Student: The target is an FHA domain-containing protein.

Target sequence: MPLHGKIVVIKRSGGDGTEFPLTATCLFGRKPDCDIRIQLPQVSKEHCRIDFNENKEVILTNLSSVNPTRVNGAVLQQSERLKHGDVITVIDRSFRFEYPPAPTPKKRASIGGKSDFKVI

Starting minibinder: EEFDFRAFLEIFGDAFRDHPEYQALLRRVAQSGDPELFERFYPIFYEAARRILERELNADDEEEEEAQ

In silico complex, binder last:
Amino acid sequence: MPLHGKIVVIKRSGGDGTEFPLTATCLFGRKPDCDIRIQLPQVSKEHCRIDFNENKEVILTNLSSVNPTRVNGAVLQQSERLKHGDVITVIDRSFRFEYPPAPTPKKRASIGGKSDFKVI
Amino acid sequence: EEFDFRAFLEIFGDAFRDHPEYQALLRRVAQSGDPELFERFYPIFYEAARRILERELNADDEEEEEAQ
């Protein structure tokens, strides 16, 4: 299965929250079956959606007619290609798009050294 | 074709940091080195991650939620 990037929750307290993979259409909204479910009354049932076009570009599309979807603070009109580091904001919930999803280069200094996850 | 297994393991490993049962399952599937096995378990990992993310978003919400 392809991995098109990841979404990182940006905590309101600051810092990064849960990471989430982008492998298929990713729906943001209030509906229970949204991929990223935001349970705020101001969020539309289907608020915005991430899709992938023929060139493997990551496209964010606004679906809400009531409240805006923002990218880096600017109101998203219809759709926009996401770039690494772009911040999506829905009401007061923020998410950062990352691509390519970087391996964790930080002090992942392992005790034993492992590379078995790259067998494939 | 390289399946970017490491990227998936890092994303799900982070999501499951407080969920040892899913970490253990992820580790066992990863140790198999079998991409078909990973794809079979992927819906389980995905749904678990989705629910964890939803809970995190609601946690940011609770101090201002409607206490009605």

Tutor: Every structure and outcome here is computed, not measured.

Student: Could p.Ile11Gln, p.Tyr42Phe and p.Glu56Ser cost the binder some of its grip?

Tutor: Yes, the predicted grip loosens, so the starting design remains the baseline. In the binder's first helix, Gln11 bonds to the target's Gly5 backbone but loses Ile11's packing against target Glu19 and Phe20. In its third helix, Phe42 lacks the hydroxyl that bonded to target Thr23, and Ser56 loses the target's Thr18 backbone. Any of these losses could contribute.

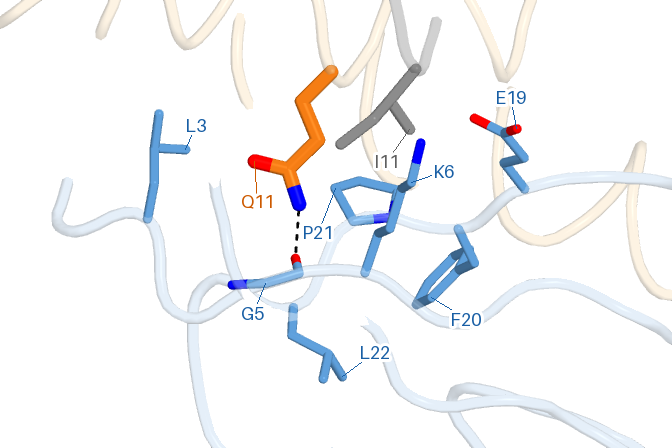
p.Ile11Gln (old side chain gray, new orange) is shown with target Leu3, Lys6, Phe20 and Pro21 (blue). Dashes in these pictures mark polar contacts in a single prediction; the description keeps to bonds found in a majority of the models.

Student: Do p.Glu10Arg and p.Glu65Pro reduce binding?

Tutor: No, predicted binding holds, and the baseline stays. Binder position 10 only grazes target Glu19 with either charge, and position 65 makes no lasting contact.

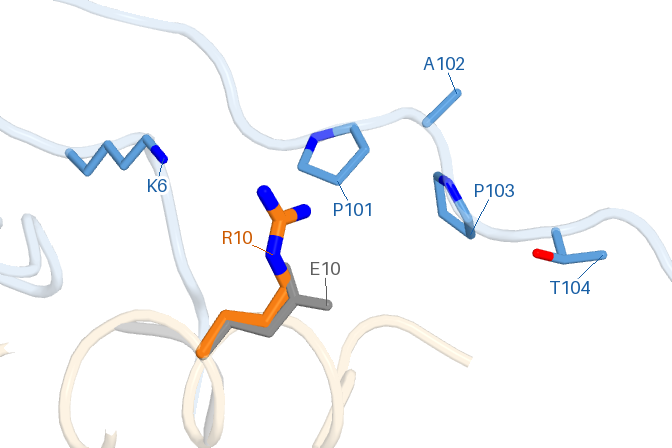
p.Glu10Arg is shown with target Lys6 and Pro101.

Student: Does the mutant with p.Ile52His and p.Asp60Gln lose or gain affinity?

Tutor: Neither, by prediction, so both replacements are dropped. Binder His52 now rests against target Thr18, and Gln60 against target Arg93, but binder Glu56 loses a hydrogen bond to that threonine, perhaps offsetting the gains.

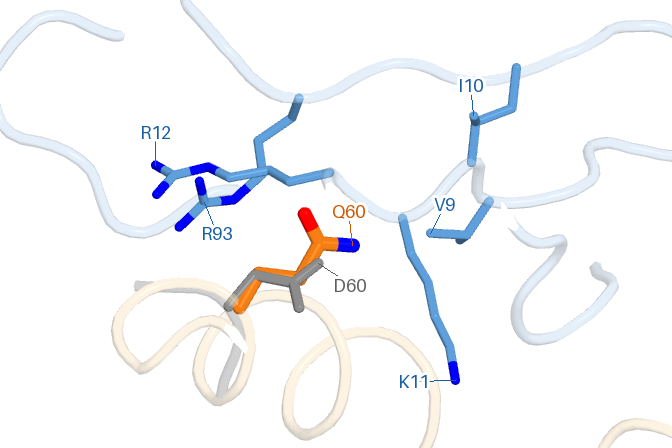
p.Asp60Gln is shown with target Arg12 and Arg93.

Student: How does binding shift, if at all, with p.Ile11Trp, p.Gly33Ala and p.Glu54Trp?

Tutor: Predicted binding shifts downward, and the baseline stands. Binder Trp11 reaches target Pro101 but leaves Glu19 and Phe20, and the binder moves. Its Trp54 trades a salt bridge to target Arg37 for a hydrogen bond to Gln39, while its loop residue 33 stays off the interface. Either bulky ring may fit poorly.

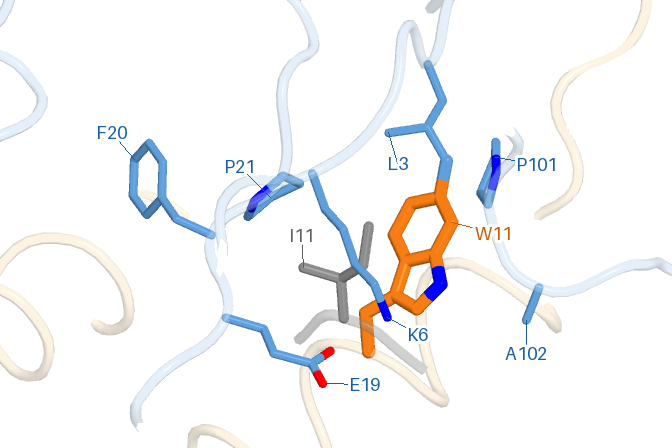
p.Ile11Trp is shown with target Leu3, Pro21 and Pro101.

Student: What is the expected effect of p.Phe8Ile, p.Tyr46Leu and p.Glu54Ala?

Tutor: Essentially none is expected, so the baseline stays. The binder repositions, and its Ile8 loses target Pro21, its Leu46 the hydrogen bond to target Asp35, and its Ala54 the salt bridge to target Arg37. A new salt bridge from binder Arg50 to that aspartate may compensate.

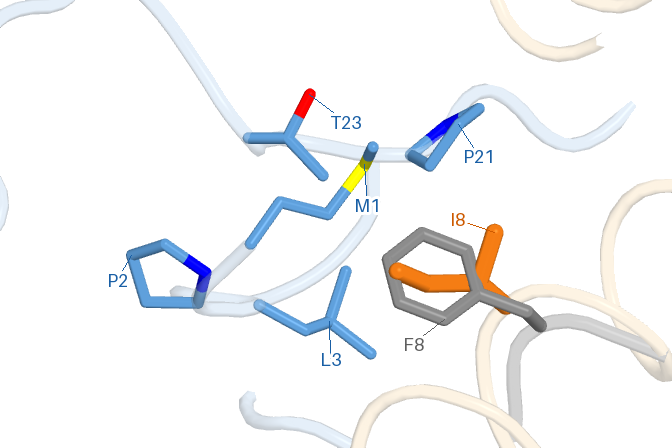
p.Phe8Ile is shown with target Met1, Leu3, Pro21 and Thr23.

Student: Could p.Glu2Ser and p.Ala15Leu loosen the grip?

Tutor: No, the modelled grip stays as before, and neither is kept. The longer binder Leu15 leans on target Thr18, which alanine only brushed, but binder Asp14 and Glu56 lose some packing nearby. Binder position 2 has no steady partner.

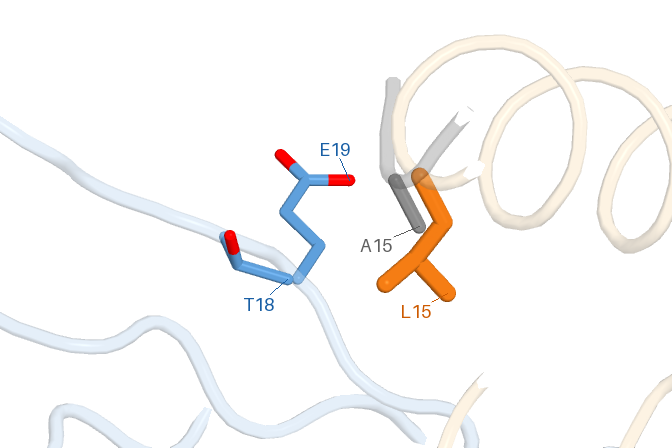
p.Ala15Leu is shown with target Thr18 and Glu19.

Student: Do p.Phe5Tyr and p.Leu53Tyr reduce binding?

Tutor: Yes, they reduce predicted binding and are discarded. Binder Leu53 sits against target Val9, Thr18, Phe20 and Ile36, a largely hydrophobic strand surface. Tyrosine touches even more of the target, but the binder shifts, suggesting that the ring is too large or its hydroxyl poorly accommodated. Binder position 5 stays off the interface, though an indirect effect is possible.

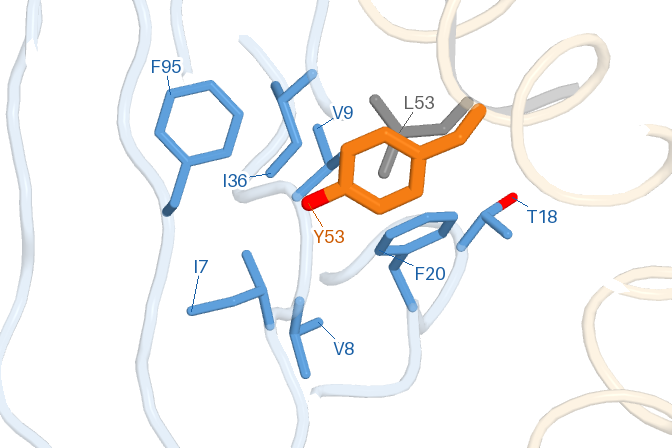
p.Leu53Tyr is shown with target Val9, Phe20, Ile36 and Phe95.

Student: Does the mutant with p.Phe8Ile, p.Tyr42Leu and p.Leu53Val lose or gain affinity?

Tutor: Neither is predicted, so the baseline remains. Binder Ile8 keeps phenylalanine's partners, while Leu42 loses target Thr23 and Val53 loses target Phe20. Binder Tyr46 switches its hydrogen bonding from target Asp35 to the backbone of Pro21 and Thr23. Smaller hydrophobic side chains seem tolerated here.

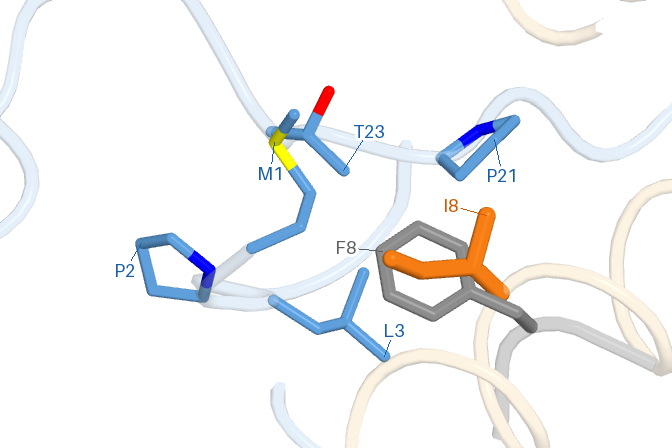
p.Phe8Ile is shown with target Met1, Leu3, Pro21 and Thr23.

Student: How does binding shift, if at all, with p.Phe8Met, p.Leu9Phe and p.Asp14Gln?

Tutor: Predicted binding shifts upward, and this mutant becomes the baseline. Binder Asp14 placed a negative charge near target Glu19. Neutral, longer Gln14 keeps the bond to that residue's backbone and adds one to the backbone of target Gly17. Binder Met8 loses target Pro21, and binder Phe9 makes no lasting contact. Relieved repulsion and extra hydrogen bonding are plausible causes, but the three replacements are never separated.

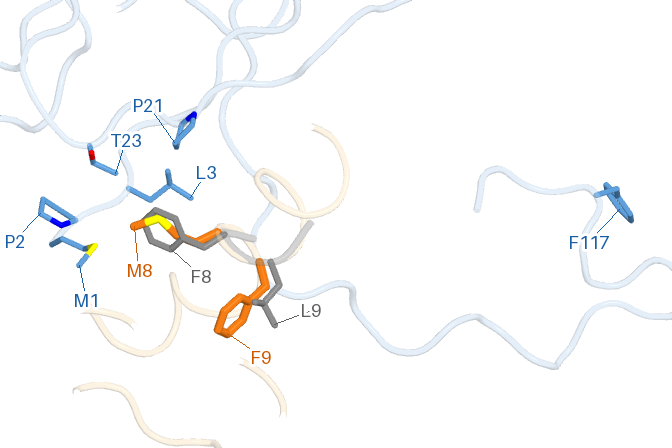
p.Phe8Met and p.Leu9Phe are shown with target Met1, Leu3 and Thr23.

Student: What is the expected effect of p.Leu53Val and p.Glu62Ile?

Tutor: They are expected to enhance binding, and both are carried forward. Binder Val53 keeps leucine's partners, this time including target Phe20, while position 62 stays off the interface. Binder Arg17, Ile52 and Glu56 gain contacts with target Thr18, and that arginine no longer lies near the positive target Lys11. Valine may let its neighbors settle, though it appeared in an earlier mutant with no gain.

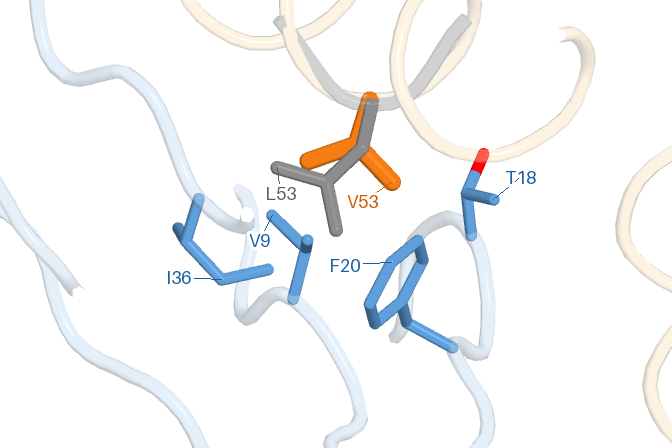
p.Leu53Val is shown with target Val9, Thr18, Phe20 and Ile36.

Student: Could p.Glu1Ser and p.Phe3Ala cost the binder some grip?

Tutor: No, the predicted grip tightens, giving a new baseline. Binder Phe3 lay against target Met1, whereas neither new residue has a steady partner. Binder Asp4 gains a hydrogen bond to the target's Leu3 backbone, so a trimmer terminus may make room for it.

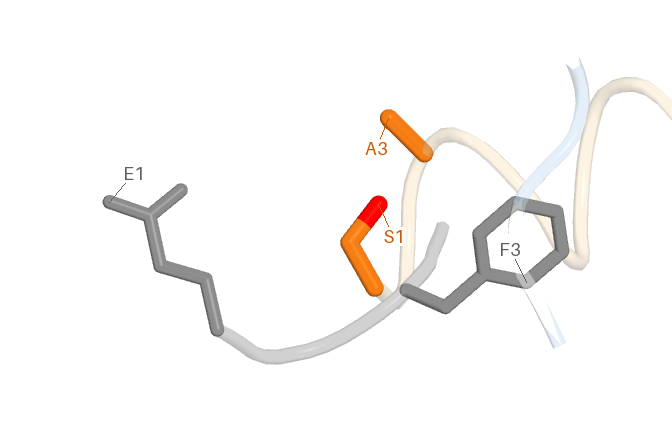
p.Phe3Ala and p.Glu1Ser are shown with the old binder overlaid on the new pose and no target residue close enough to draw.

Student: Do p.His19Tyr and p.Tyr46Leu reduce binding?

Tutor: No, computed binding holds, and neither is kept. Binder Leu46 touches target Phe20 and Pro21 but cannot hydrogen-bond to Asp35. The binder shifts, and its Arg50 pairs with that aspartate, releasing the backbone of target Pro32 and Cys34, apparently an even trade. Binder loop position 19 stays out of contact.

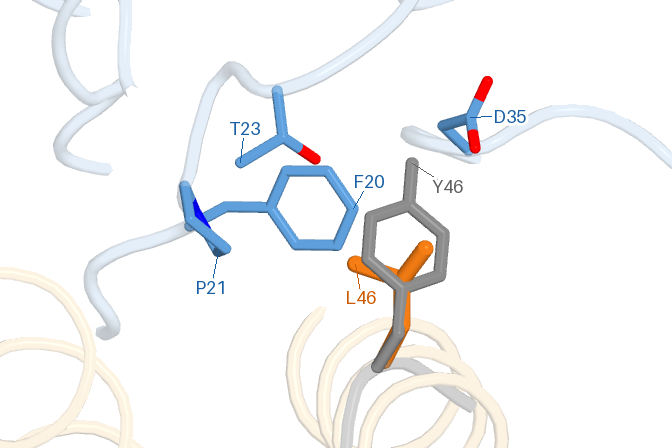
p.Tyr46Leu is shown with target Phe20, Pro21 and Asp35.

Student: Does the mutant with p.Met8Ile and p.Glu10Arg lose or gain affinity?

Tutor: Neither, by prediction, so the baseline stands. Binder Ile8 preserves methionine's hydrophobic contact with target Met1 and Leu3 and adds Thr23. Binder Arg10 finds no steady partner.

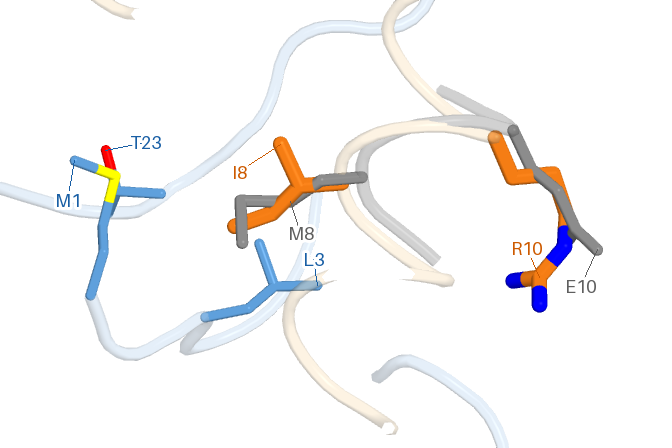
p.Met8Ile and p.Glu10Arg are shown with target Met1, Leu3 and Thr23.

Student: How does binding shift, if at all, with p.Ala59Gly and p.Ile62Ala?

Tutor: No shift is predicted, and both are dropped. Neither position holds the target. Binder Asn58 gains contact with target Gln39 as binder Asp60 loses target Arg12. Isoleucine itself therefore seems unnecessary at position 62.

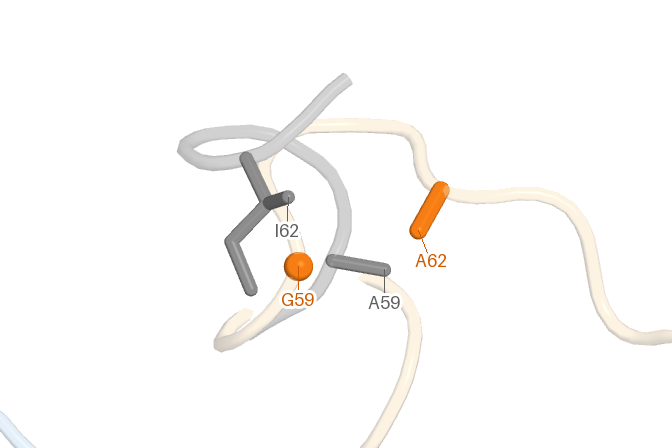
p.Ala59Gly and p.Ile62Ala are shown with no target residue close enough to draw.

Student: What is the expected effect of p.Tyr46Leu and p.Glu63Asp?

Tutor: No appreciable effect is expected, so the baseline remains. With tyrosine's hydroxyl gone, the binder again moves and its Arg50 swaps backbone bonds for a salt bridge to target Asp35. Binder position 63 stays acidic and unengaged.

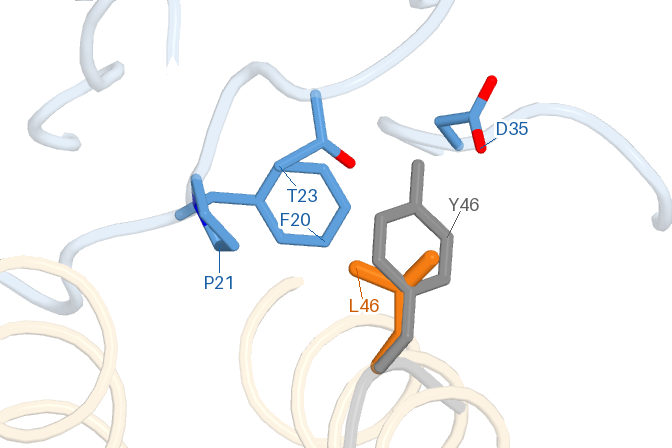
p.Tyr46Leu is shown with target Phe20, Pro21 and Asp35.

Student: Could p.Glu10Arg and p.Tyr46Leu loosen the grip?

Tutor: No, the predicted grip stays as before, as does the baseline. Binder Arg10 merely brushes target Lys118. Binder Leu46 still covers target Phe20, and binder Arg50 makes the same swap, suggesting that target Asp35 accepts either partner.

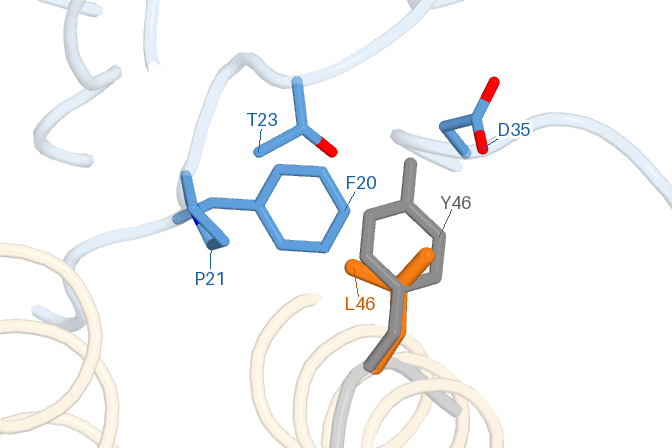
p.Tyr46Leu is shown with target Phe20, Pro21 and Asp35.

Student: Which design is best overall?

Tutor: The one combining p.Glu1Ser, p.Phe3Ala, p.Phe8Met, p.Leu9Phe, p.Asp14Gln, p.Leu53Val and p.Glu62Ile. It is predicted to bind far better than the start, with a confidently modelled interface.

Final sequence: SEADFRAMFEIFGQAFRDHPEYQALLRRVAQSGDPELFERFYPIFYEAARRIVERELNADDIEEEEAQ

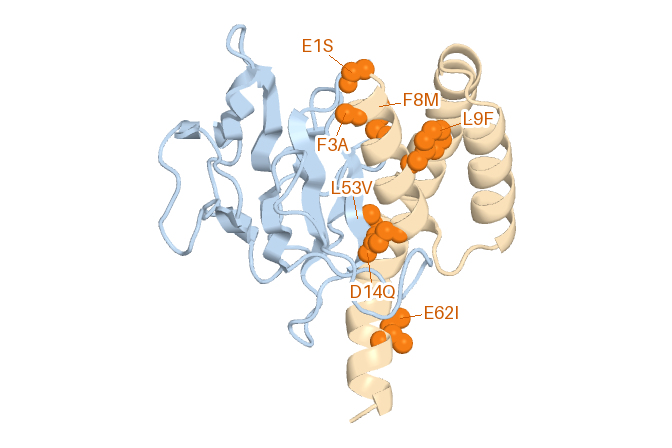
The final complex shows the target in pale blue and the binder in pale orange, with side chains that differ from the start as orange spheres.

Student: What does this target want from a binder?

Tutor: The predictions favor hydrophobic side chains of fitting size: binder Ile11 against target Leu3, Phe20 and Pro21, and valine or leucine at binder position 53 against target Val9 and Phe20. Binder position 8 accepts phenylalanine, isoleucine or methionine beside target Met1 and Leu3, and position 46 accepts tyrosine or leucine.

Around that core, they favor hydrogen bonds to the target strand from Gly17 to Glu19, supplied by binder Gln14, Arg17 and Glu56, with binder Arg50 engaging the loop around target Asp35. They also favor small residues at binder positions 1 and 3.

They argue against an acid at binder position 14, glutamine or tryptophan at 11, and tyrosine at 53, though each warning rests on combined replacements. Extra contacts alone do not ensure stronger predicted binding.